# Designing an antibody against toxin ParE1/3/4

How do you hold a surface where charged and greasy side chains sit side by side? That was the problem posed by toxin ParE1/3/4 from Sphingomonadales, whose site combined helices, strands and loops. A binder had to cover nonpolar patches without leaving buried polar groups unpartnered.

The target sequence: MAHIVRSPAARRDTIEIWRYVAQHDRTAADRLVRLFDSKLTMLRDEPLVGSPRPELATGLRSFVVGRYTLFYCPTGHGIELVRILHAARDIGSEQF

The starting antibody Fv: VH: QVQLQQWGAGLLKPSETLSLTCGVYGESRGVFSWSWVRQPPGKRLEWIGEIELSGRTLYHPSLKSRVTISLDMSKNQFSLNLTSVTAADTAVYFCARWDDDPDEKDYPWGQGTLVTVSS VL: DIQMTQSPSFVSASVGDRVTITCRASQGVGEYLAWYQQKPGKAPKLVIYAANRLQSGVPSRFSGSGSGTEFTLTISSLQPEDFATYYCQHYYKDSSFGQGTKLEIK

In silico complex, binder last:
């Protein structure tokens, strides 16, 4: 069975994004997390859909969702979600 | 099928406040951001700003002191206020909604509103 | 503030031609790049989002590529209805549009 593994950093990213959005609208925060989960399920089943990002880290791929990017690595049995970053942040190799 | 319709006054005098509203009609599914874009006659598109589902607003740096974008989820509407207008603010103003969901079939834009700031 | 520069500003081409339009960003924008088609008197229409994803309902002769600072829009076999002005837009941090590329049919 294919799996989605969430790194510690990705779990922190999700919490931070949820908290930021929930300050303004808790229902919107819940919808956004569900949207991320929906896209991760699709990526678990089709790991090569995202774009390769070897300039950031070996094996890293990215998939844009609105103003966020899901950063993940394909595994033998699914994917590992490495980070979720908002477009307003600088994105560099040090974050991976 | 989602459609955006926009309304508001199209003729202003200098120093007045431009106020436009955009209504969203049809199925509302997904995660959205709502934006305003303008186009001066014969010139390039200019992004004004947006409001995300999170409530976060982002504005073009040259306009941020004068612009407010608001979202009213209960009316399925979002709005643009631009204060202290001058002739340089004459443009066609468009509203748009962004959705990066795989199930989304369109990225709708409003019909455009010509706003003229007279001297 | 990230500046977007398109080239060429103007293309004259025949039906069936392959057309390539380039967009350069003054700073890296990752894959936060969209392409729009605009016909006179109309609202822009999204063609490509996330640098290389074809919008639903857009013909497969359109494609996008690039990441970071350099991007291209390609029309593999130009059709009469493709006459328009094309804009790139970044949406990294804030947003801005390129100056546009007017595509005319010979």
């Amino acid at each position: 069975m294919a799996h989605i593994v969430r790194s510690p950093a990705a779990r922190r990213d999700t919490i931070e994004i949820w908290r930021y959005v929930a300050q303004h609208d808790r229902t919107a925060a819940d919808r956004l997390v569900r949207l991320f989960d929906s896209k991760l399920t699709m990526l678990r089943d089709e790991p090569l859909v995202g774009s390769p990002r070897p300039e950031l880290a070996t094996g890293l791929r990215s998939f844009v969702v609105g103003r966020y990017t899901l950063f993940y690595c394909p595994t033998g049995h699914g994917i590992e979600l490495v980070r979720i970053l908002h477009a307003a942040r600088d994105i560099g190799s040090e974050q991976f | 099928q989602v459609q955006l319709q926009q309304w508001g006054a199209g003729l202003l005098k200098p120093s007045e406040t431009l106020s436009l509203t955009c209504g969203v009609y049809g199925e509302s599914r997904g995660v959205f951001s709502w934006s305003w874009v303008r186009q001066p006659p014969g010139k390039r598109l200019e992004w004004i700003g947006e409001i995300e589902l999170s409530g976060r607003t982002l504005y073009h740096p040259s306009l941020k002191s004068r612009v407010t974008i608001s979202l009213d989820m209960s009316k399925n509407q979002f709005s643009l206020n631009l204060t202290s207008v001058t002739a340089a603010d004459t443009a066609v103003y468009f509203c748009a909604r962004w959705d990066d969901d795989p199930d989304e079939k369109d990225y709708p834009w409003g019909q455009g509103t010509l706003v003229t700031v007279s001297s | 503030d990230i500046q977007m520069t398109q080239s060429p500003s103007f293309v004259s081409a025949s039906v069936g031609d392959r057309v390539t339009i380039t967009c350069r960003a003054s700073q890296g924008v990752g894959e936060y790049l969209a392409w729009y088609q605009q016909k006179p008197g109309k609202a822009p229409k999204l063609v490509i989002y996330a640098a290389n994803r074809l919008q639903s309902g857009v013909p497969s002769r359109f494609s996008g590529s690039g990441s970071g600072t350099e991007f291209t829009l390609t029309i593999s076999s130009l059709q009469p209805e493709d006459f328009a002005t094309y804009y790139c837009q970044h949406y990294y941090k804030d947003s801005s549009f390129g100056q546009g590329t007017k595509l005319e049919i010979k």

Numbering ran sequentially along each chain. Binder residues are marked heavy or light, and all others belong to the target. Every structure and effect here came from computation, not experiment. Each mutant was built on, and compared with, the best design so far.

## Light Y32W and Y92F

The first mutant changed light Y to W at position 32 and Y to F at position 92, and predicted binding was reduced. Light Y32 had hydrogen-bonded to T69, and light Y92 to the backbone of I91. Both hydroxyls were gone, but the mutant could not be placed reliably, so the cause remained uncertain.

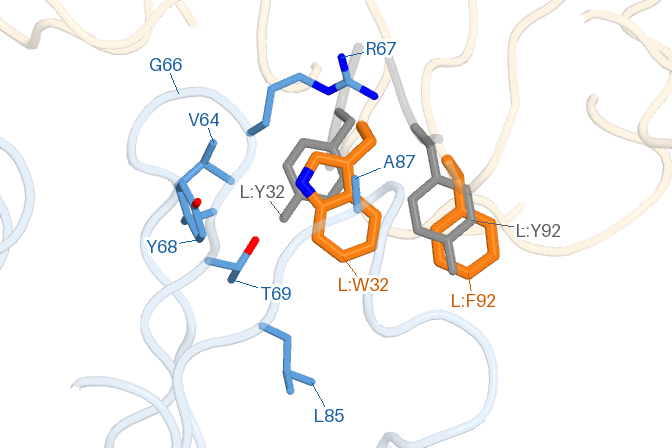
Light Y32W and Y92F near V64, T69 and A87, with old side chains gray, new ones orange and target residues blue. Here and below, any dashes link polar atoms that lie close in one sampled model; the text counts only contacts that most of the models share.

## Light K93I

With light K to I at position 93, predicted binding was unchanged. Isoleucine still touched A88 but gave up a salt bridge to D90 and a backbone hydrogen bond with A87. Apparently those bonds added little overall.

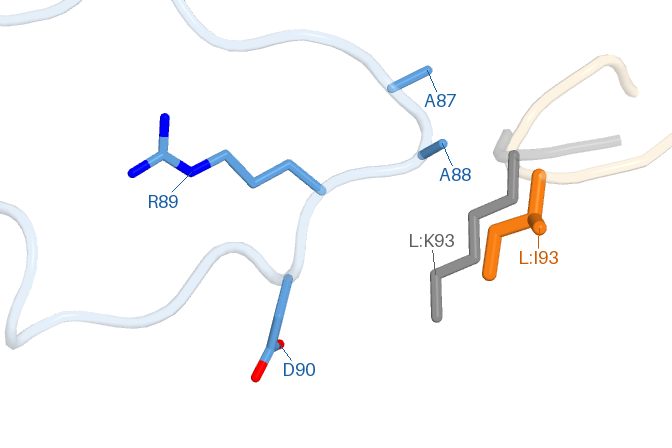
Light K93I beside A87, A88 and D90.

## Heavy L53Q

Heavy L to Q at position 53 improved predicted binding. Leucine had simply rested against A28. Glutamine kept that contact and hydrogen-bonded to D25, while the backbone of heavy S54 gained a bond to H24. An amide probably suited this polar helix edge better. This became the best design so far.

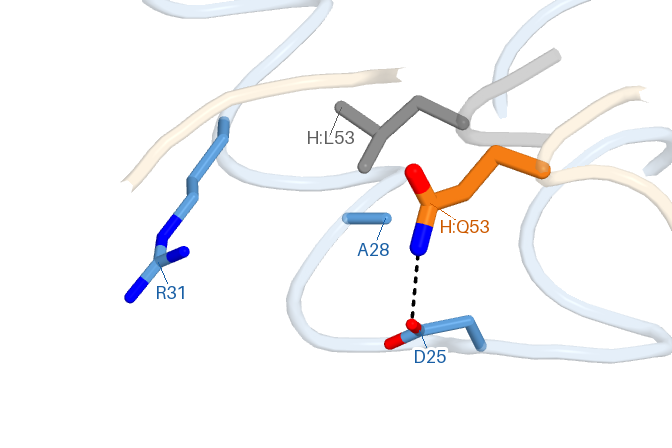
Heavy L53Q with D25, A28 and R31.

## Heavy R56N

Changing heavy R to N at position 56 left predicted affinity about level. Arginine had lain against Y20 and H86, hydrogen-bonding to the latter, whereas asparagine reached only Y20. The arginine thus seemed dispensable, though the swap was not kept.

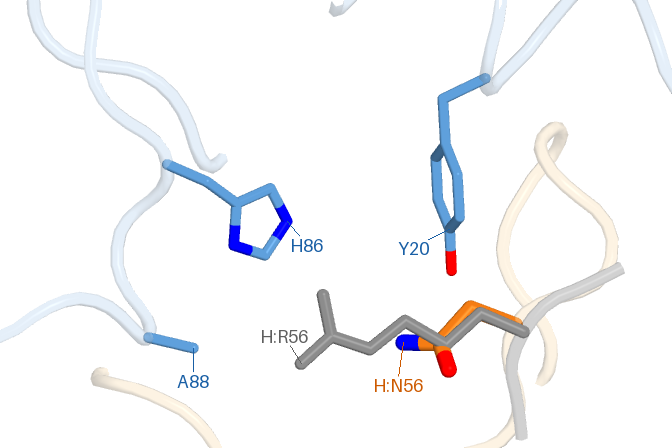
Heavy R56N near Y20 and H86.

## Heavy D101E

Heavy D to E at position 101 made no real difference to computed binding. The longer acid still met L35, but both it and heavy D103 lost their salt bridges to K39. Exposed ion pairs compete with water, which may explain the tolerance.

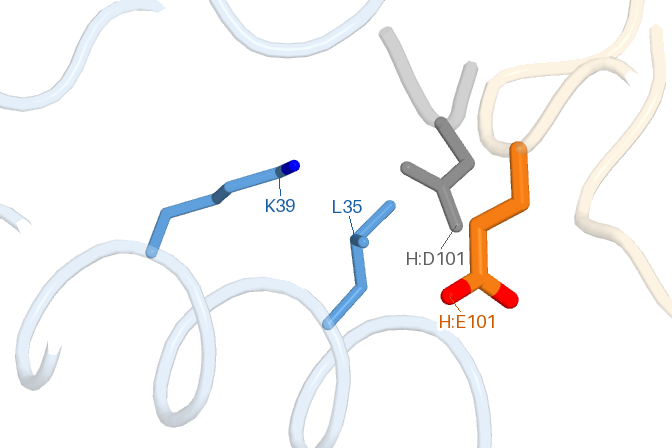
Heavy D101E beside L35 and K39.

## Light E31G and A50R

This mutant combined light E to G at position 31 with A to R at position 50, and predicted binding held steady. Glycine lost the hydrogen bond to S51, and arginine only grazed F63 where alanine had sat against V64. The binder shifted, and new contacts from heavy E52 and P102 perhaps offset the losses.

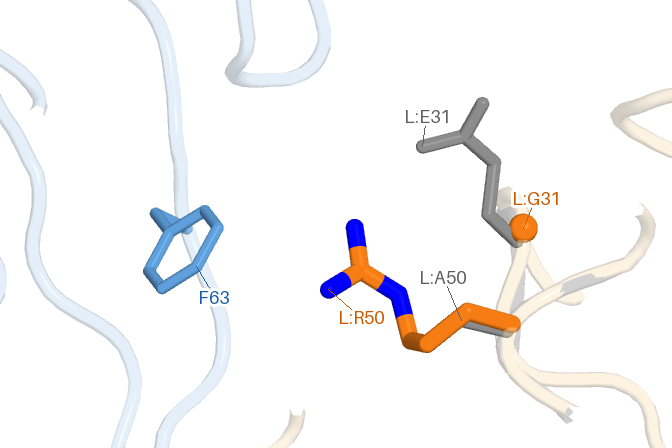
Light E31G and A50R near F63, with the old binder superimposed on the new pose.

## Heavy P102A and light Y91F

Heavy P to A at position 102, with light Y to F at position 91, gave a predicted gain. Oddly, both positions lost contact: alanine left K39, and phenylalanine only brushed R67, which tyrosine had engaged firmly. The benefit may have come indirectly, as light Y32 and Y92 gained hydrogen bonds to the backbones of T69 and I91. Both mutations were carried forward.

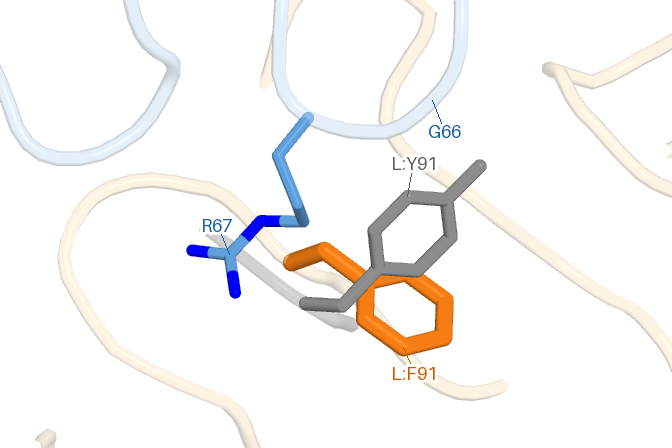
Light Y91F beside G66 and R67.

## Heavy R56M

Computed binding went up with heavy R to M at position 56. Methionine lay against Y20 and H86 without arginine's hydrogen bonds to them. Since the short, polar asparagine had brought no gain, these rings seemed to favor a long nonpolar neighbor. Methionine stayed.

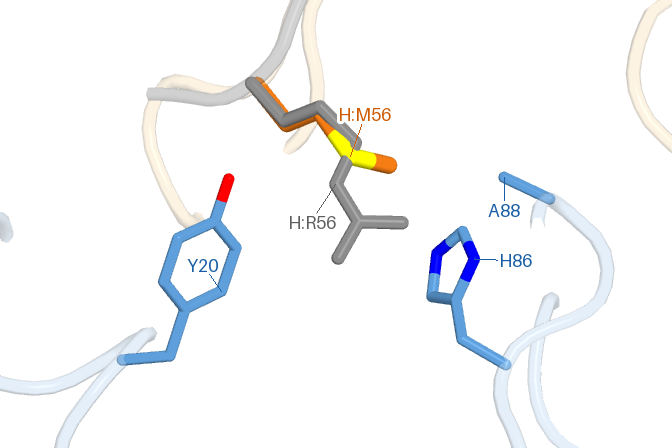
Heavy R56M with Y20, H86 and A88.

## Heavy E52Q and D101W, light G30E and R53L

The next mutant carried heavy E to Q at position 52 and D to W at position 101, plus light G to E at position 30 and R to L at position 53. Predicted affinity was far lower. Heavy E52 had hydrogen-bonded to H86, heavy D101 had paired with K39, and light R53 had bonded to the V64 backbone. Every mutation altered a charge, and without a trustworthy pose none could be singled out.

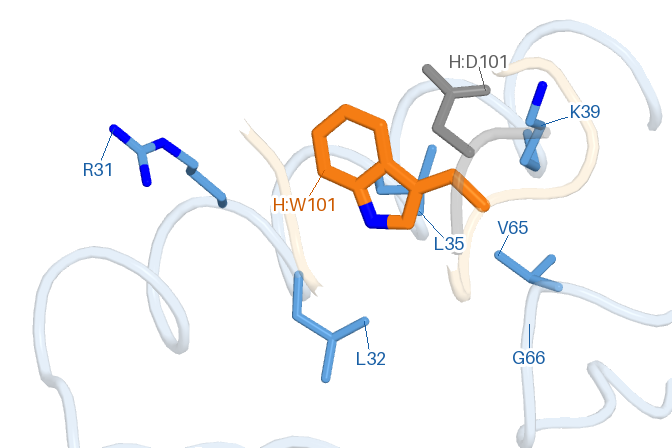
Heavy D101W near L35 and K39, with the mutant superimposed on the earlier design's pose.

## Heavy D100Y and A102P, light G30L and E31S

Heavy D to Y at position 100 and A to P at position 102 came with light G to L at position 30 and E to S at position 31. The result was a better predicted binder. Tyrosine gave up aspartate's backbone bond with G66 but lay against both G66 and Y68. Leucine reached target R53 and I91, where glycine had offered almost nothing. Serine kept the hydrogen bond to S51 and added one to target R53, while proline made no lasting contact. Broader packing plausibly helped, though the credit could not be divided. All four were kept.

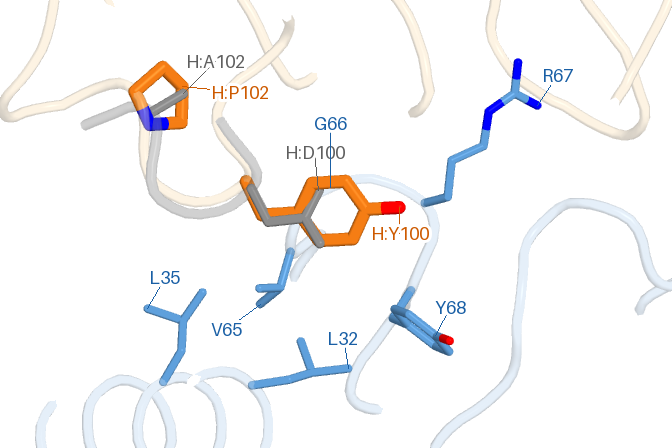
Heavy D100Y and A102P near G66, R67 and Y68.

## Heavy Q53G and light Y92Q

Heavy Q to G at position 53, with light Y to Q at position 92, brought a predicted loss. Glycine surrendered the D25 hydrogen bond and the A28 contact. Glutamine neither covered I91 nor bonded to its backbone as tyrosine had. Either loss could have been responsible.

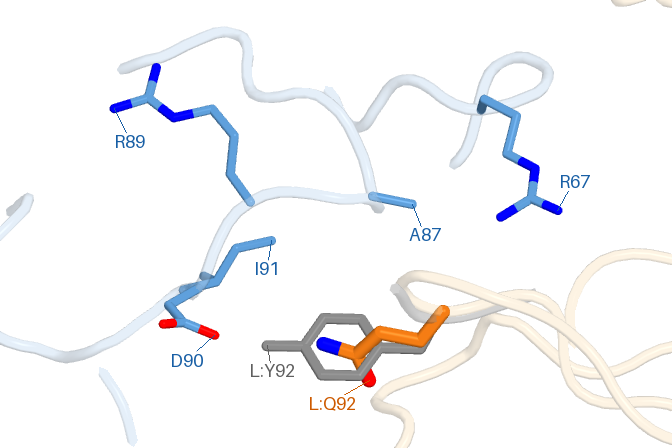
Light Y92Q near R67, A87 and I91.

## Light L30Q

For light L to Q at position 30, computed binding went down. Glutamine hydrogen-bonded to target R53 but no longer touched I91, and light S31 lost its bonds to S51 and target R53. This single mutation suggested that leucine's nonpolar contact, and perhaps its support of the loop, outweighed a new polar bond.

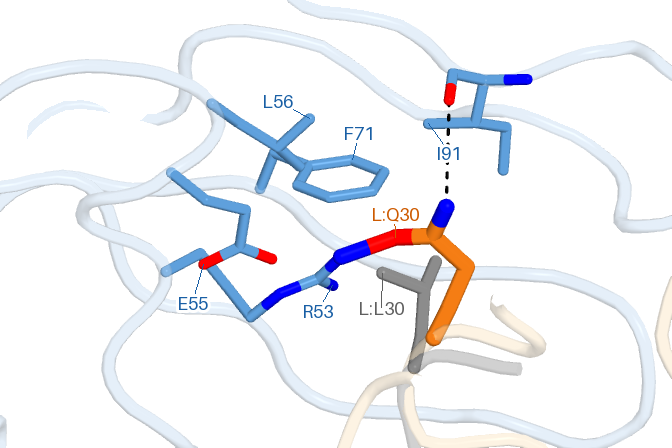
Light L30Q with target R53, L56 and I91.

## Heavy S54I and light Y32W

Predicted binding was unchanged by heavy S to I at position 54 together with light Y to W at position 32. Isoleucine traded Y20 for Y68 while still touching V21. Tryptophan spread onto Y68 and I91, but exchanged tyrosine's hydrogen bonds to R67 and T69 for one to the G66 backbone. A wider footprint was not enough to displace the best design so far.

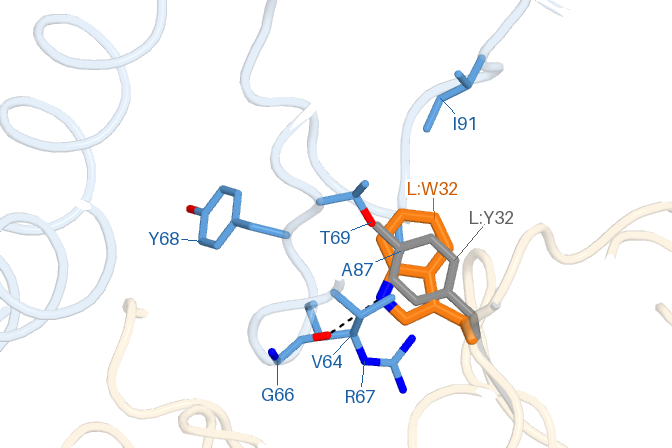
Light Y32W among V64, G66, R67, Y68, T69, A87 and I91.

## Heavy M56F and Y100D, light S31G and F91Y

Heavy M to F at position 56 and Y to D at position 100, joined by light S to G at position 31 and F to Y at position 91, made a much poorer predicted binder. Phenylalanine added contact with A88. However, aspartate lost Y68, glycine lost the bonds to S51 and target R53, and light Y91 lacked its predecessor's backbone bond to R67. Those losses probably added up.

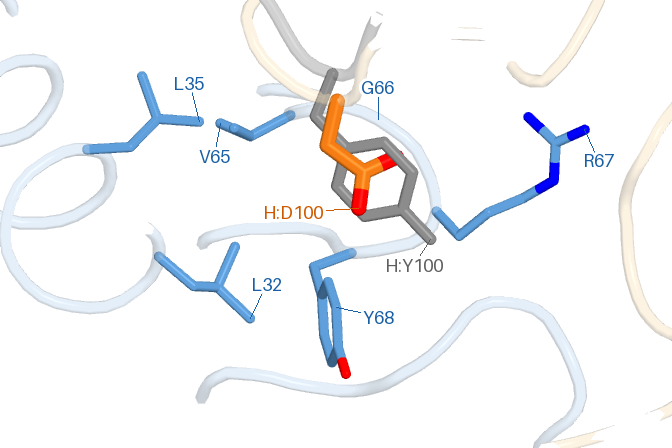
Heavy Y100D near G66, R67 and Y68.

## Heavy M56F and light Y32L

Predicted affinity was higher when heavy M to F at position 56 accompanied light Y to L at position 32. Phenylalanine again covered Y20, H86 and A88, so it seemed an unlikely culprit in the preceding mutant. Leucine kept V64 and A87 but shed tyrosine's hydrogen bonds, while heavy E50 and Y100 settled against R67. Nonpolar fit may have mattered more than those bonds, though neither mutation was tested alone. Both were retained.

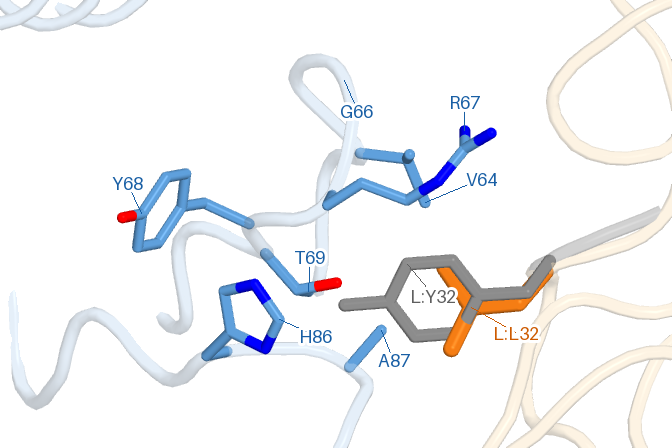
Light Y32L with V64, R67, T69 and A87.

## Heavy E50L and light S31K

Heavy E to L at position 50, with light S to K at position 31, sharply reduced predicted binding. Leucine could not replace the salt bridge to R67, and lysine put a positive charge where serine had bonded to S51 and target R53. Both changes looked electrostatically unfavorable, but no dependable pose emerged to confirm it.

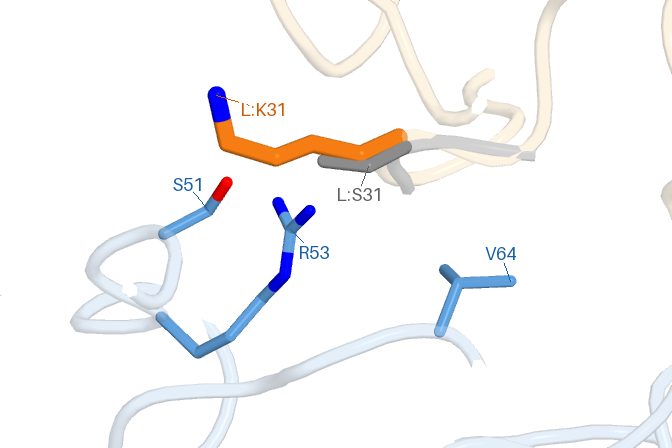
Light S31K near S51, target R53 and V64, with the mutant superimposed on the earlier design's pose.

## Heavy F56N and D101L

Heavy F to N at position 56 and D to L at position 101 lowered predicted affinity. Asparagine hydrogen-bonded to Y20 but abandoned H86 and A88. Leucine kept L35 and lost the K39 salt bridge. Because that bridge had been lost harmlessly before, the shrunken contact at heavy position 56 was the likelier cause.

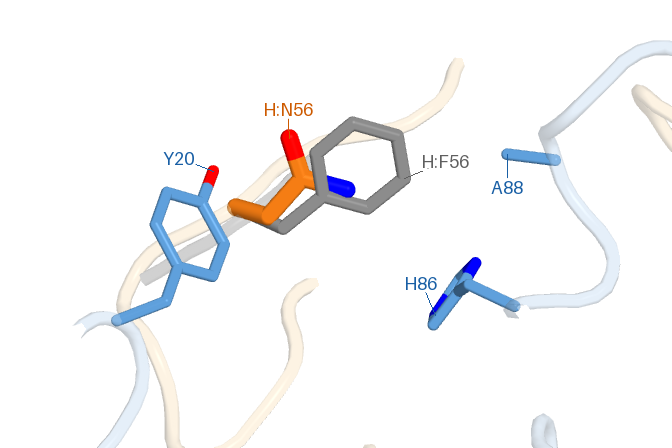
Heavy F56N with Y20, H86 and A88.

## What the predictions favored

The overall best design came from the heavy M56F and light Y32L mutant. It was a far better predicted binder than the start, with a confidently modelled interface, and carried heavy Q53, F56 and Y100 and light L30, S31, L32 and F91.

Its sequence: VH: QVQLQQWGAGLLKPSETLSLTCGVYGESRGVFSWSWVRQPPGKRLEWIGEIEQSGFTLYHPSLKSRVTISLDMSKNQFSLNLTSVTAADTAVYFCARWDYDPDEKDYPWGQGTLVTVSS VL: DIQMTQSPSFVSASVGDRVTITCRASQGVLSLLAWYQQKPGKAPKLVIYAANRLQSGVPSRFSGSGSGTEFTLTISSLQPEDFATYYCQHFYKDSSFGQGTKLEIK

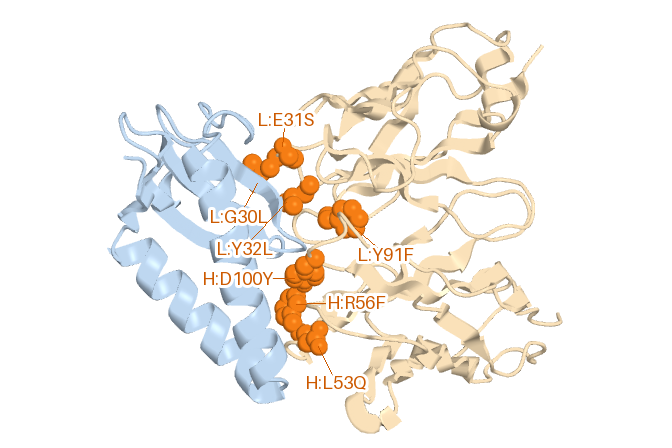
The final complex, with the target pale blue, the binder pale orange and side chains differing from the start as orange spheres.

Single mutations gave the clearest guidance. The predictions favored an amide at heavy position 53 facing D25, a large nonpolar side chain at heavy position 56 against Y20 and H86, and leucine at light position 30 against I91 and target R53.

Combined mutations pointed, less certainly, to an aromatic ring at heavy position 100 over G66 and Y68, and to a small hydrogen-bonding residue at light position 31. They also supported leucine at light position 32 against V64 and A87, phenylalanine at light position 91 beside R67, and tyrosine at light position 92 on I91. Heavy E50 and E52 remained as acidic partners for R67 and H86.

The salt bridges to K39 and D90 appeared optional. The predictions argued against making light position 30 or heavy position 56 polar and, more tentatively, against removing the acids near R67 or placing a positive charge beside target R53.